# Design review: a minibinder against a putative RND superfamily exporter

The starting design is a 67-residue minibinder with three helices. It rests its first two helices against the target, a putative RND superfamily exporter protein from Flavobacterium. The target sequence given here may be a single domain of that protein.

Target: MNKLFVFFLLVTFQAFSQSKKECINVMTSYVKNYNTPEYSFDFVDDKLNPTLTKVQTIVCKTKDKELLEKFLEMILKTSGSANEHPADVFGQIFICNPEIVEEQLKGKFKNEIIFDNLKLGFLNNTFDWPASDKKKSLQNRMNKLINQK

Starting design: MEKPRTQFQRGAFGYLEKIVERAKAAGRGLTADERENAEFILPLILSSFEKPDPADLEEIERKLRAV

In silico complex, binder last:
């Protein structure tokens, strides 16, 4: 076994684990504070939205179910927000890994708030795509997912 | 009582309005890609209403007739 390859894997795992913990902390803080008068627009722009881009990267690369779960909980608990970036991130996660989304949209996440964000995010990310087998396949998977009972 | 549109509903109606306005300004019908998007989006809009406001249904019909 190549010792350099094993070392690379260990360093990469540690970097994602630290980034995951930071993402969860930022999302948790947002859930607690988004409805308070002390909350500023600067937090959304400077902290939350960059963090959600990291969530997208980690979930797409590592298929991290816990991080996706925390992200979906954030969407549910902050549904009154005008911020569309959570939907855009969710749409990209569906595009990169439709399987993890299909696995996770169960129980409390089979929910019209979650479906609304997914539909918006998919639309925002794909409206300028030319017609393709990939686009049609993702459209069909989304339809099946949001129409389940 | 009127229910406010969801984020998806606003985005989807906005997209439909935009492609219709572009087609009219260019003196053309929808492109194949625009038509495919509309065909995907319209059922999603319709299913997003639990109890649709008559005004929303009229807007959907108006946009369908425009294409």
């Amino acid at each position: 076994m190549n010792k350099l390859f094993v070392f690379f894997l260990l360093v990469t795992f540690q970097a994602f684990s630290q980034s995951k913990k930071e993402c969860i902390n930022v999302m948790t803080s947002y859930v607690k504070n988004y409805n308070t008068p002390e909350y500023s627009f600067d937090f959304v722009d400077d902290k939350l939205n960059p963090t959600l881009t990291k969530v997208q990267t980690i979930v797409c690369k590592t298929k991290d179910k816990e991080l996706l779960e925390k992200f979906l909980e954030m969407i549910l608990k902050t549904s009154g927000s005008a911020n569309e970036h959570p939907a855009d991130v969710f749409g990209q996660i569906f595009i990169c890994n439709p399987e993890i989304v299909e696995e996770q949209l169960k129980g409390k996440f089979k929910n019209e708030i979650i479906f609304d964000n997914l539909k918006l995010g998919f639309l925002n990310n794909t409206f300028d795509w030319p017609a393709s087998d990939k686009k049609k396949s993702l459209q069909n998977r989304m339809n099946k997912l949001i129409n389940q009972k | 009582m009127e229910k406010p549109r969801t984020q998806f509903q606003r985005g989807a109606f906005g997209y439909l309005e935009k492609i219709v306005e572009r087609a009219k300004a260019a003196g053309r019908g929808l492109t194949a890609d625009e038509r495919e998007n509309a065909e995907f989006i319209l059922p999603l809009i319709l299913s997003s209403f639990e109890k649709p406001d008559p005004a929303d249904l009229e807007e959907i019909e108006r946009k369908l007739r425009a294409v």

All structures and binding outcomes here are computed, and none has been measured.

At one end of the interface, the binder's T6, Q7 and F8 gather around target D116. T6, in the loop before helix 1, hydrogen-bonds to it, as do the backbones of Q7 and F8. Q7 also reaches target L120 and the backbone of S81, while F8 lies against target D116, K119 and L120. Further along helix 1, Y15 leans on target F127.

Helix 2 supplies a hydrophobic middle: F40 sits against target F122, Q139 and M142, I41 against target L123, and L44 against target K119. The other end is more polar. Binder D33 and E36 meet the target loop around A131, and binder N37 hydrogen-bonds to target K135 and the backbone of F127.

Each variant is built from the reference, meaning the best design so far, and is compared with it. The starting design is the first reference.

Variant 1. Applied to the starting design, N37E is predicted to be highly detrimental to binding. The asparagine on helix 2 links the backbone of target F127 with target K135, whereas the glutamate variant cannot be placed on the target with confidence. Glutamate is longer and cannot donate a hydrogen bond to a backbone carbonyl, which may matter in this particular background. Without a reliable structure, it is unclear whether the new charge reaches K135.

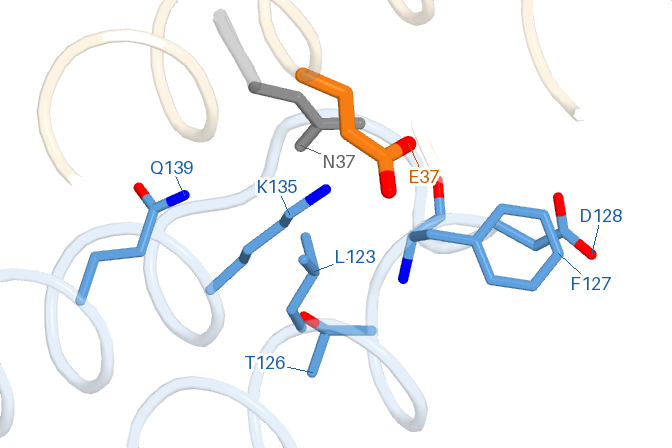
N37E is shown with the old side chain in gray, the new one in orange, and target residues including F127, K135 and Q139 in blue. Here and below, any dashes link polar atoms that lie close in one sampled model; only those that persist from model to model count as bonds in the text.

Variant 2. Y15R is likely a major setback for predicted binding. The tyrosine on helix 1 lays its ring against target F127, and with arginine there the complex has no dependable arrangement. A flexible, charged side chain is plausibly a poor replacement for a broad aromatic face beside a phenylalanine.

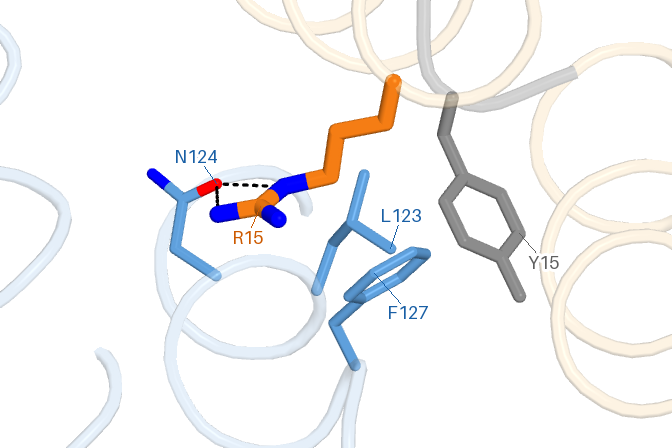
Y15R is shown beside target L123, N124 and F127.

Variant 3. According to the prediction, T6N makes the binder much worse at holding the target. The threonine both touches and hydrogen-bonds to target D116, while the variant finds no convincing position. Asparagine can also donate hydrogen bonds, so polarity alone seems insufficient. The loop may depend on the shorter reach or branched shape of threonine.

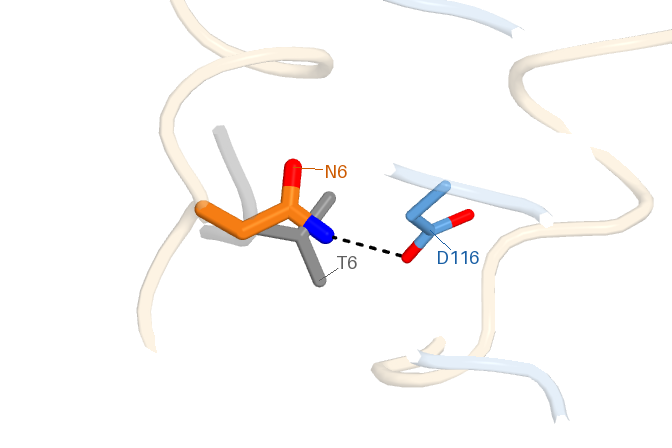
T6N is shown with target D116.

Variant 4. The L44W variant looks like a worse binder than the reference in the prediction. Leucine on helix 2 rests against target K119. Tryptophan keeps that contact, extends to target M142 and hydrogen-bonds to target N143. Elsewhere, binder Q7 and Y15 gain contacts, but T6 and F8 lose their hydrogen bonds to target D116, and E36 leaves target A131. The bulky ring may be buying local contact at the expense of the wider fit.

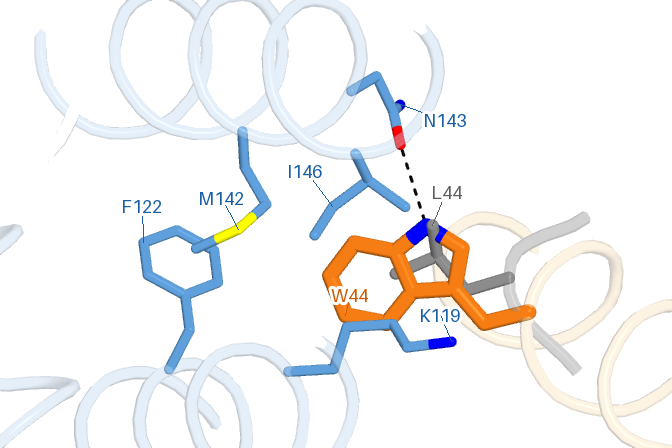
L44W is shown among target K119, F122, M142, N143 and I146.

Variant 5. In this binder, D33Y is predicted to harm binding severely. The aspartate, early in helix 2, fits against target P130 and hydrogen-bonds to the backbone of A131. No trustworthy complex emerges with tyrosine. A short carboxylate is well suited to accepting a backbone hydrogen bond, and a large ring probably cannot approach the loop in the same way.

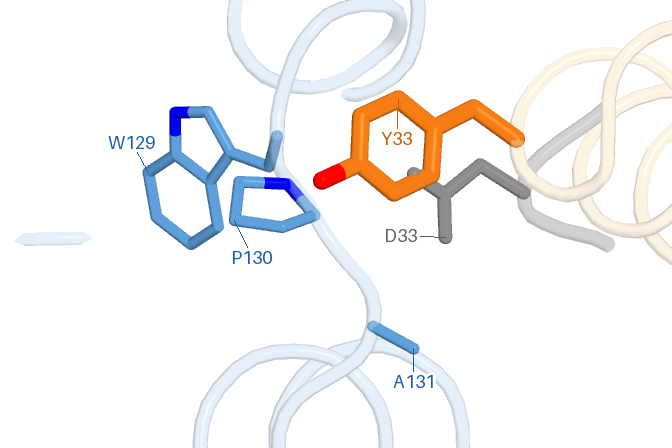
D33Y is shown next to target W129, P130 and A131.

Variant 6. S48E is likely a large step backward in computed binding. The serine, in the loop after helix 2, only grazes target K119. Glutamate forms a salt bridge with that lysine but also brings its negative charge close to target D116. Repulsion, added bulk or both appear to outweigh the new pairing, a reminder to check the neighbors of any salt bridge.

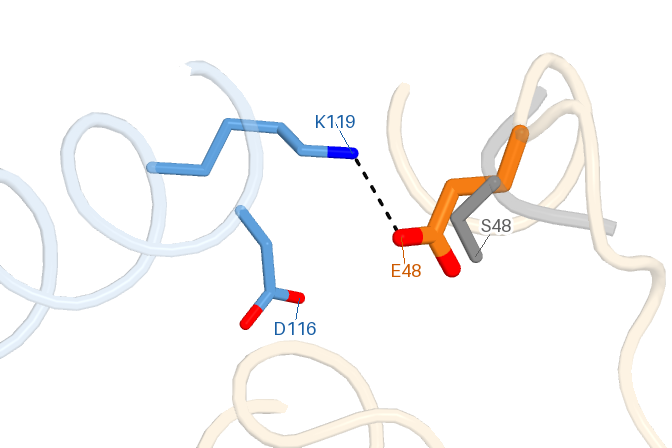
S48E is shown with target D116 and K119.

Variant 7. By the prediction, F8I leaves the binder with a weaker hold on the target. The phenylalanine on helix 1 spans target D116, K119 and L120, and its backbone bonds to D116. Isoleucine touches only D116 and N117, and the binder shifts. Binder Y15 and K18 pick up target L123 and F127, respectively, but T6 loses its bond to D116, and Q7 trades target S81 and L120 for N83. The reach of the flat ring seems to matter beyond simple hydrophobicity.

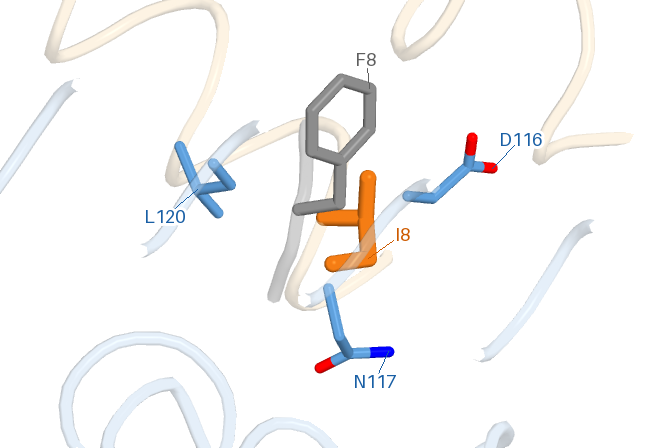
F8I is shown with target D116, N117 and L120, with the old binder laid onto the new pose.

Variant 8. The E61L variant is modelled as a better binder than the reference. Position 61 lies on helix 3, and neither glutamate nor leucine makes a lasting contact with the target, so the contacts do not explain the gain. An indirect effect on the binder's fold or net charge is possible. E61L is carried forward into the new reference.

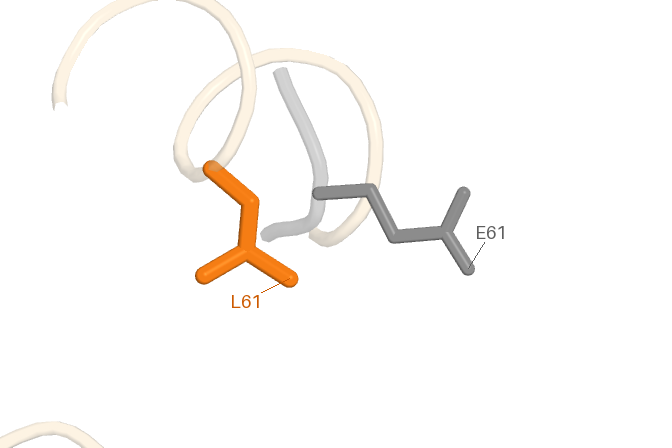
E61L is shown on the binder, with no target residue near enough to draw.

Variant 9. Applied to the E61L reference, Y15H is predicted to be detrimental to binding. Histidine keeps the tyrosine's contact with target F127, adds target L123 and hydrogen-bonds to target N124. Binder Q7, F8 and K18 also gain packing, while T6 and F8 give up their bonds to target D116 and E36 parts from target A131. These mixed changes offer no clear cause. Together with Y15R, the result suggests a preference for the larger, more hydrophobic ring of tyrosine.

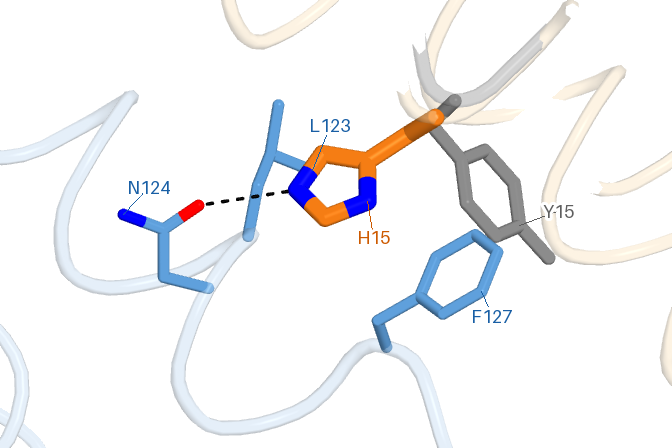
Y15H is shown against target L123, N124 and F127.

Variant 10. F40K is expected to be a severe setback for binding. In the reference, this phenylalanine on helix 2 nestles against target F122 and Q139. With lysine, the binder's placement becomes uncertain. Loss of aromatic packing is the likeliest reason, and a positive charge in the vicinity of target K135 and K136 may add to the cost.

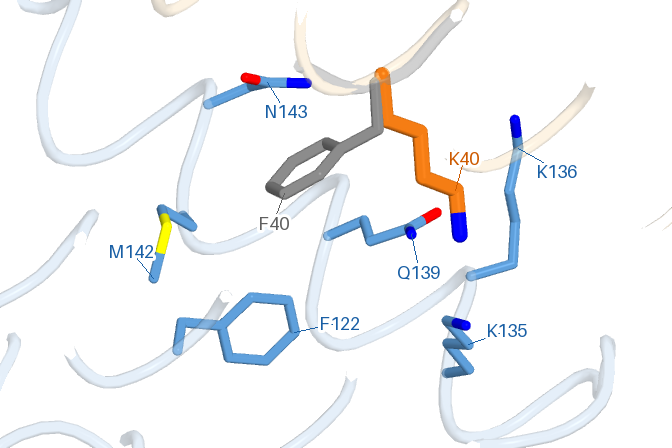
F40K is shown with the variant laid onto the earlier design's pose, among target residues including F122, K135, K136 and Q139.

Variant 11. According to the prediction, F49E makes the binder better at holding the target. The phenylalanine, in the loop after helix 2, lies against target E112. Glutamate stays in contact and adds a hydrogen bond from its own backbone to E112, although like charges now sit close together. Binder S47 and the backbone of L44 gain hydrogen bonds to target K119, and F8 reaches target L123. The benefit may come from a better seating of the loop and helix end, enough to offset the repulsion. The reference becomes F49E/E61L.

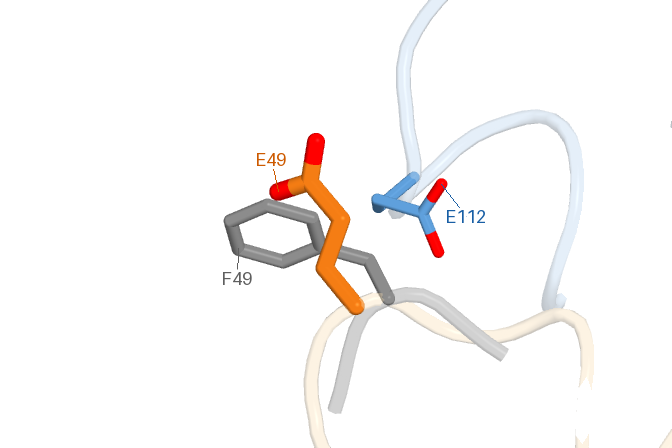
F49E is shown beside target E112.

Variant 12. Built on F49E/E61L, the N37E variant looks like a better binder than the reference in the prediction. Asparagine's hydrogen bonds to target K135 and the F127 backbone give way to a salt bridge with K135, a hydrogen bond to target Q139 and packing against F127. Binder Q7 gains target E84 and the backbone of A82, and Y15 gains target L123. Meanwhile T6, Q7 and F8 lose their hydrogen bonds to target D116, so those bonds appear dispensable here. The same substitution fares very badly in the starting design, which implies that it depends on F49E, E61L or both, though no variant separates these possibilities. The reference becomes N37E/F49E/E61L.

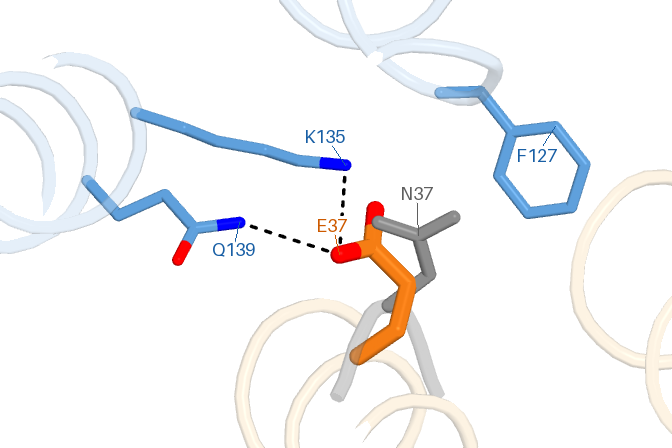
N37E is shown with target F127, K135 and Q139.

Variant 13. Introduced into this reference, S48H is predicted to be very damaging to binding. The serine now hydrogen-bonds to target E112, D116 and K119, and replacing it with histidine leaves no credible bound structure. A small hydroxyl can both donate and accept hydrogen bonds within this charged cluster, where an imidazole ring probably lacks room.

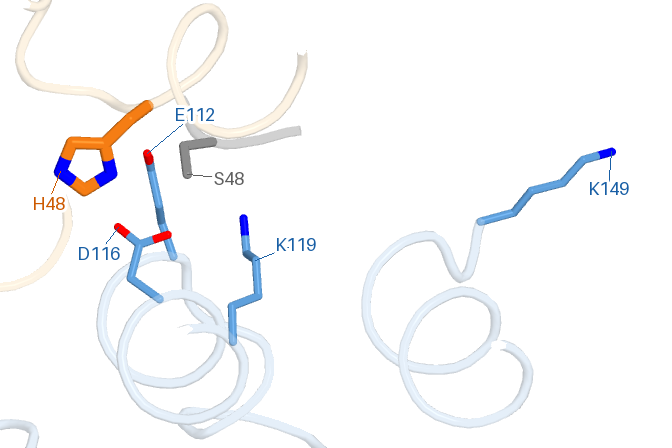
S48H is shown among target E112, D116, K119 and K149.

Variant 14. S48L is likely a heavy loss for modelled binding. Leucine cannot make the serine's hydrogen bonds and instead meets target L120 as the binder moves. Binder Q7 leaves target A82, E84 and L120 for D88, and the backbone of F8 bonds to target E84. With acidic, aromatic and aliphatic replacements all faring badly, position 48 appears to need a small polar side chain.

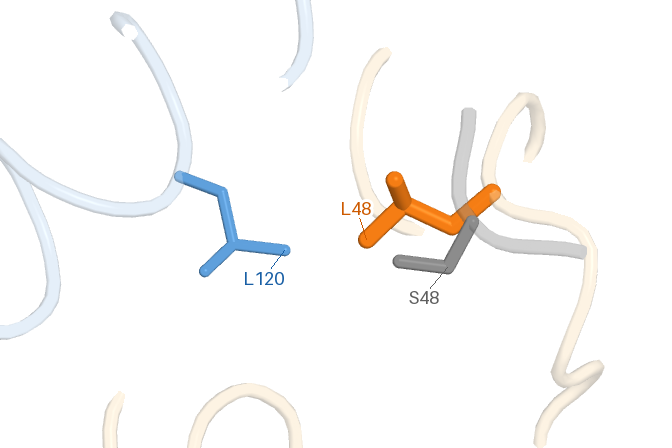
S48L is shown with target L120, with the old binder superimposed on the new pose.

Variant 15. The prediction has I41E making the binder far worse at holding the target. The isoleucine on helix 2 covers target L123 and F127, while glutamate retains only L123. Binder Y15 loses its bond to target N124, and Q7 lets go of target A82 and E84. The hydrogen bonds from T6, Q7 and F8 to target D116 return without rescuing the variant. Placing a carboxylate against a hydrophobic patch is the probable cost.

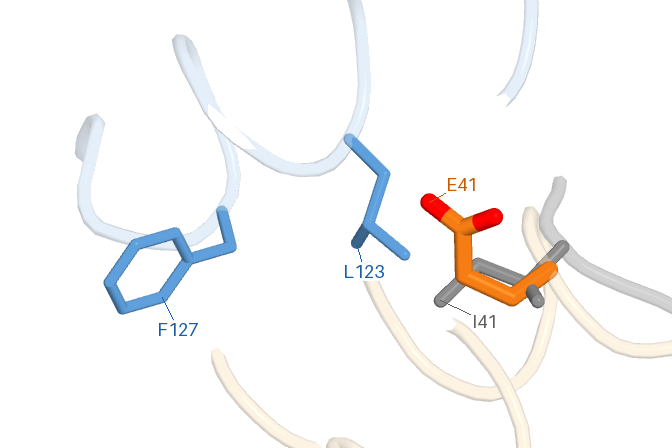
I41E is shown against target L123 and F127.

Variant 16. The E49R variant is computed to be a weaker binder than the reference. Arginine still touches target E112 and removes the like-charge pairing, but it forms no salt bridge, and the backbone hydrogen bond to E112 disappears. Nearby, binder S47 loses its contacts with target I146 and K149. How this loop sits seems to count for more than a simple match of opposite charges.

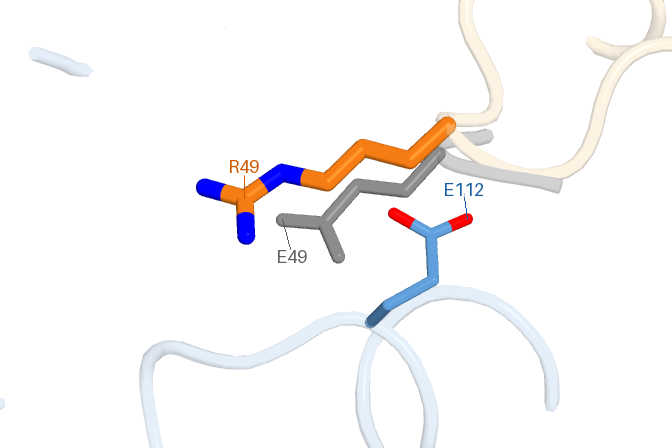
E49R is shown next to target E112.

Variant 17. Applied to the reference, I41D is predicted to be strongly detrimental to binding. Where isoleucine packs against target L123 and F127, the short aspartate scarcely reaches L123. Binder F8 loses its packing against target D116, and Q7 loses target A82 and E84, although the hydrogen bonds to D116 reappear. As with I41E, the likely problem is the exchange of hydrophobic contact for a charge that is costly to remove from water.

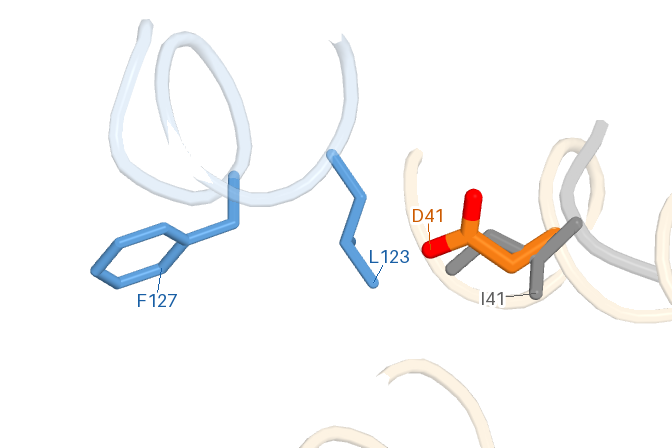
I41D is shown with target L123 and F127.

The best design overall is N37E/F49E/E61L, from variant 12. It is predicted to bind far better than the starting design, and its interface is modelled with confidence.

Final design: MEKPRTQFQRGAFGYLEKIVERAKAAGRGLTADEREEAEFILPLILSSEEKPDPADLEEILRKLRAV

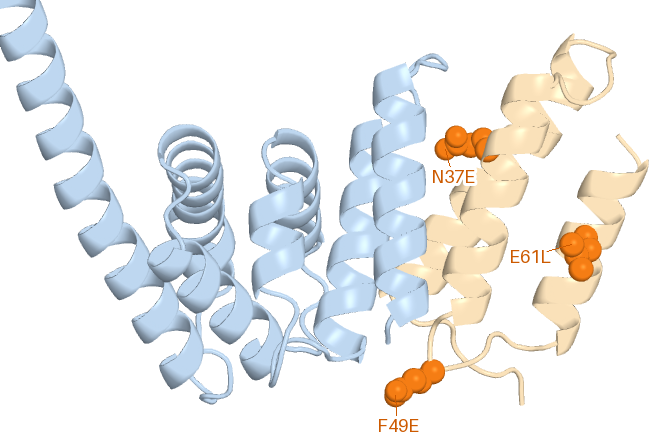
The whole final complex is shown with the target in pale blue, the binder in pale orange and the side chains of N37E/F49E/E61L as orange spheres.

Against this target, the predictions favor a hydrophobic center built around target L120, F122, L123 and F127. On the binder, that means aromatic rings at F8, Y15 and F40 and aliphatic side chains at I41 and L44, with K18 and I19 helping to cover F127.

Around that center they favor polar contacts. At one end, binder R22, E36 and E37 form salt bridges with target D128, K136 and K135, respectively, and the short D33 sits by target A131. Glutamate at 37 is favored only in the background carrying F49E/E61L, so these are best kept together, even though L61 makes no steady target contact. At the other end, binder Q7 bonds to the backbone of target A82, and S47 bonds to target K119 and K149. The small S48 fits among target E112, D116 and K119, and glutamate is preferred at 49 despite its acidic neighbor. Threonine remains the safer choice at 6.

The predictions argue against charge at binder positions 15, 40 and 41, extra bulk at 33, 44 and 48, and smaller replacements for the rings at 8 and 15. They also discourage judging a substitution by one new hydrogen bond or salt bridge, since a local gain can come with a poorer fit across the rest of the interface.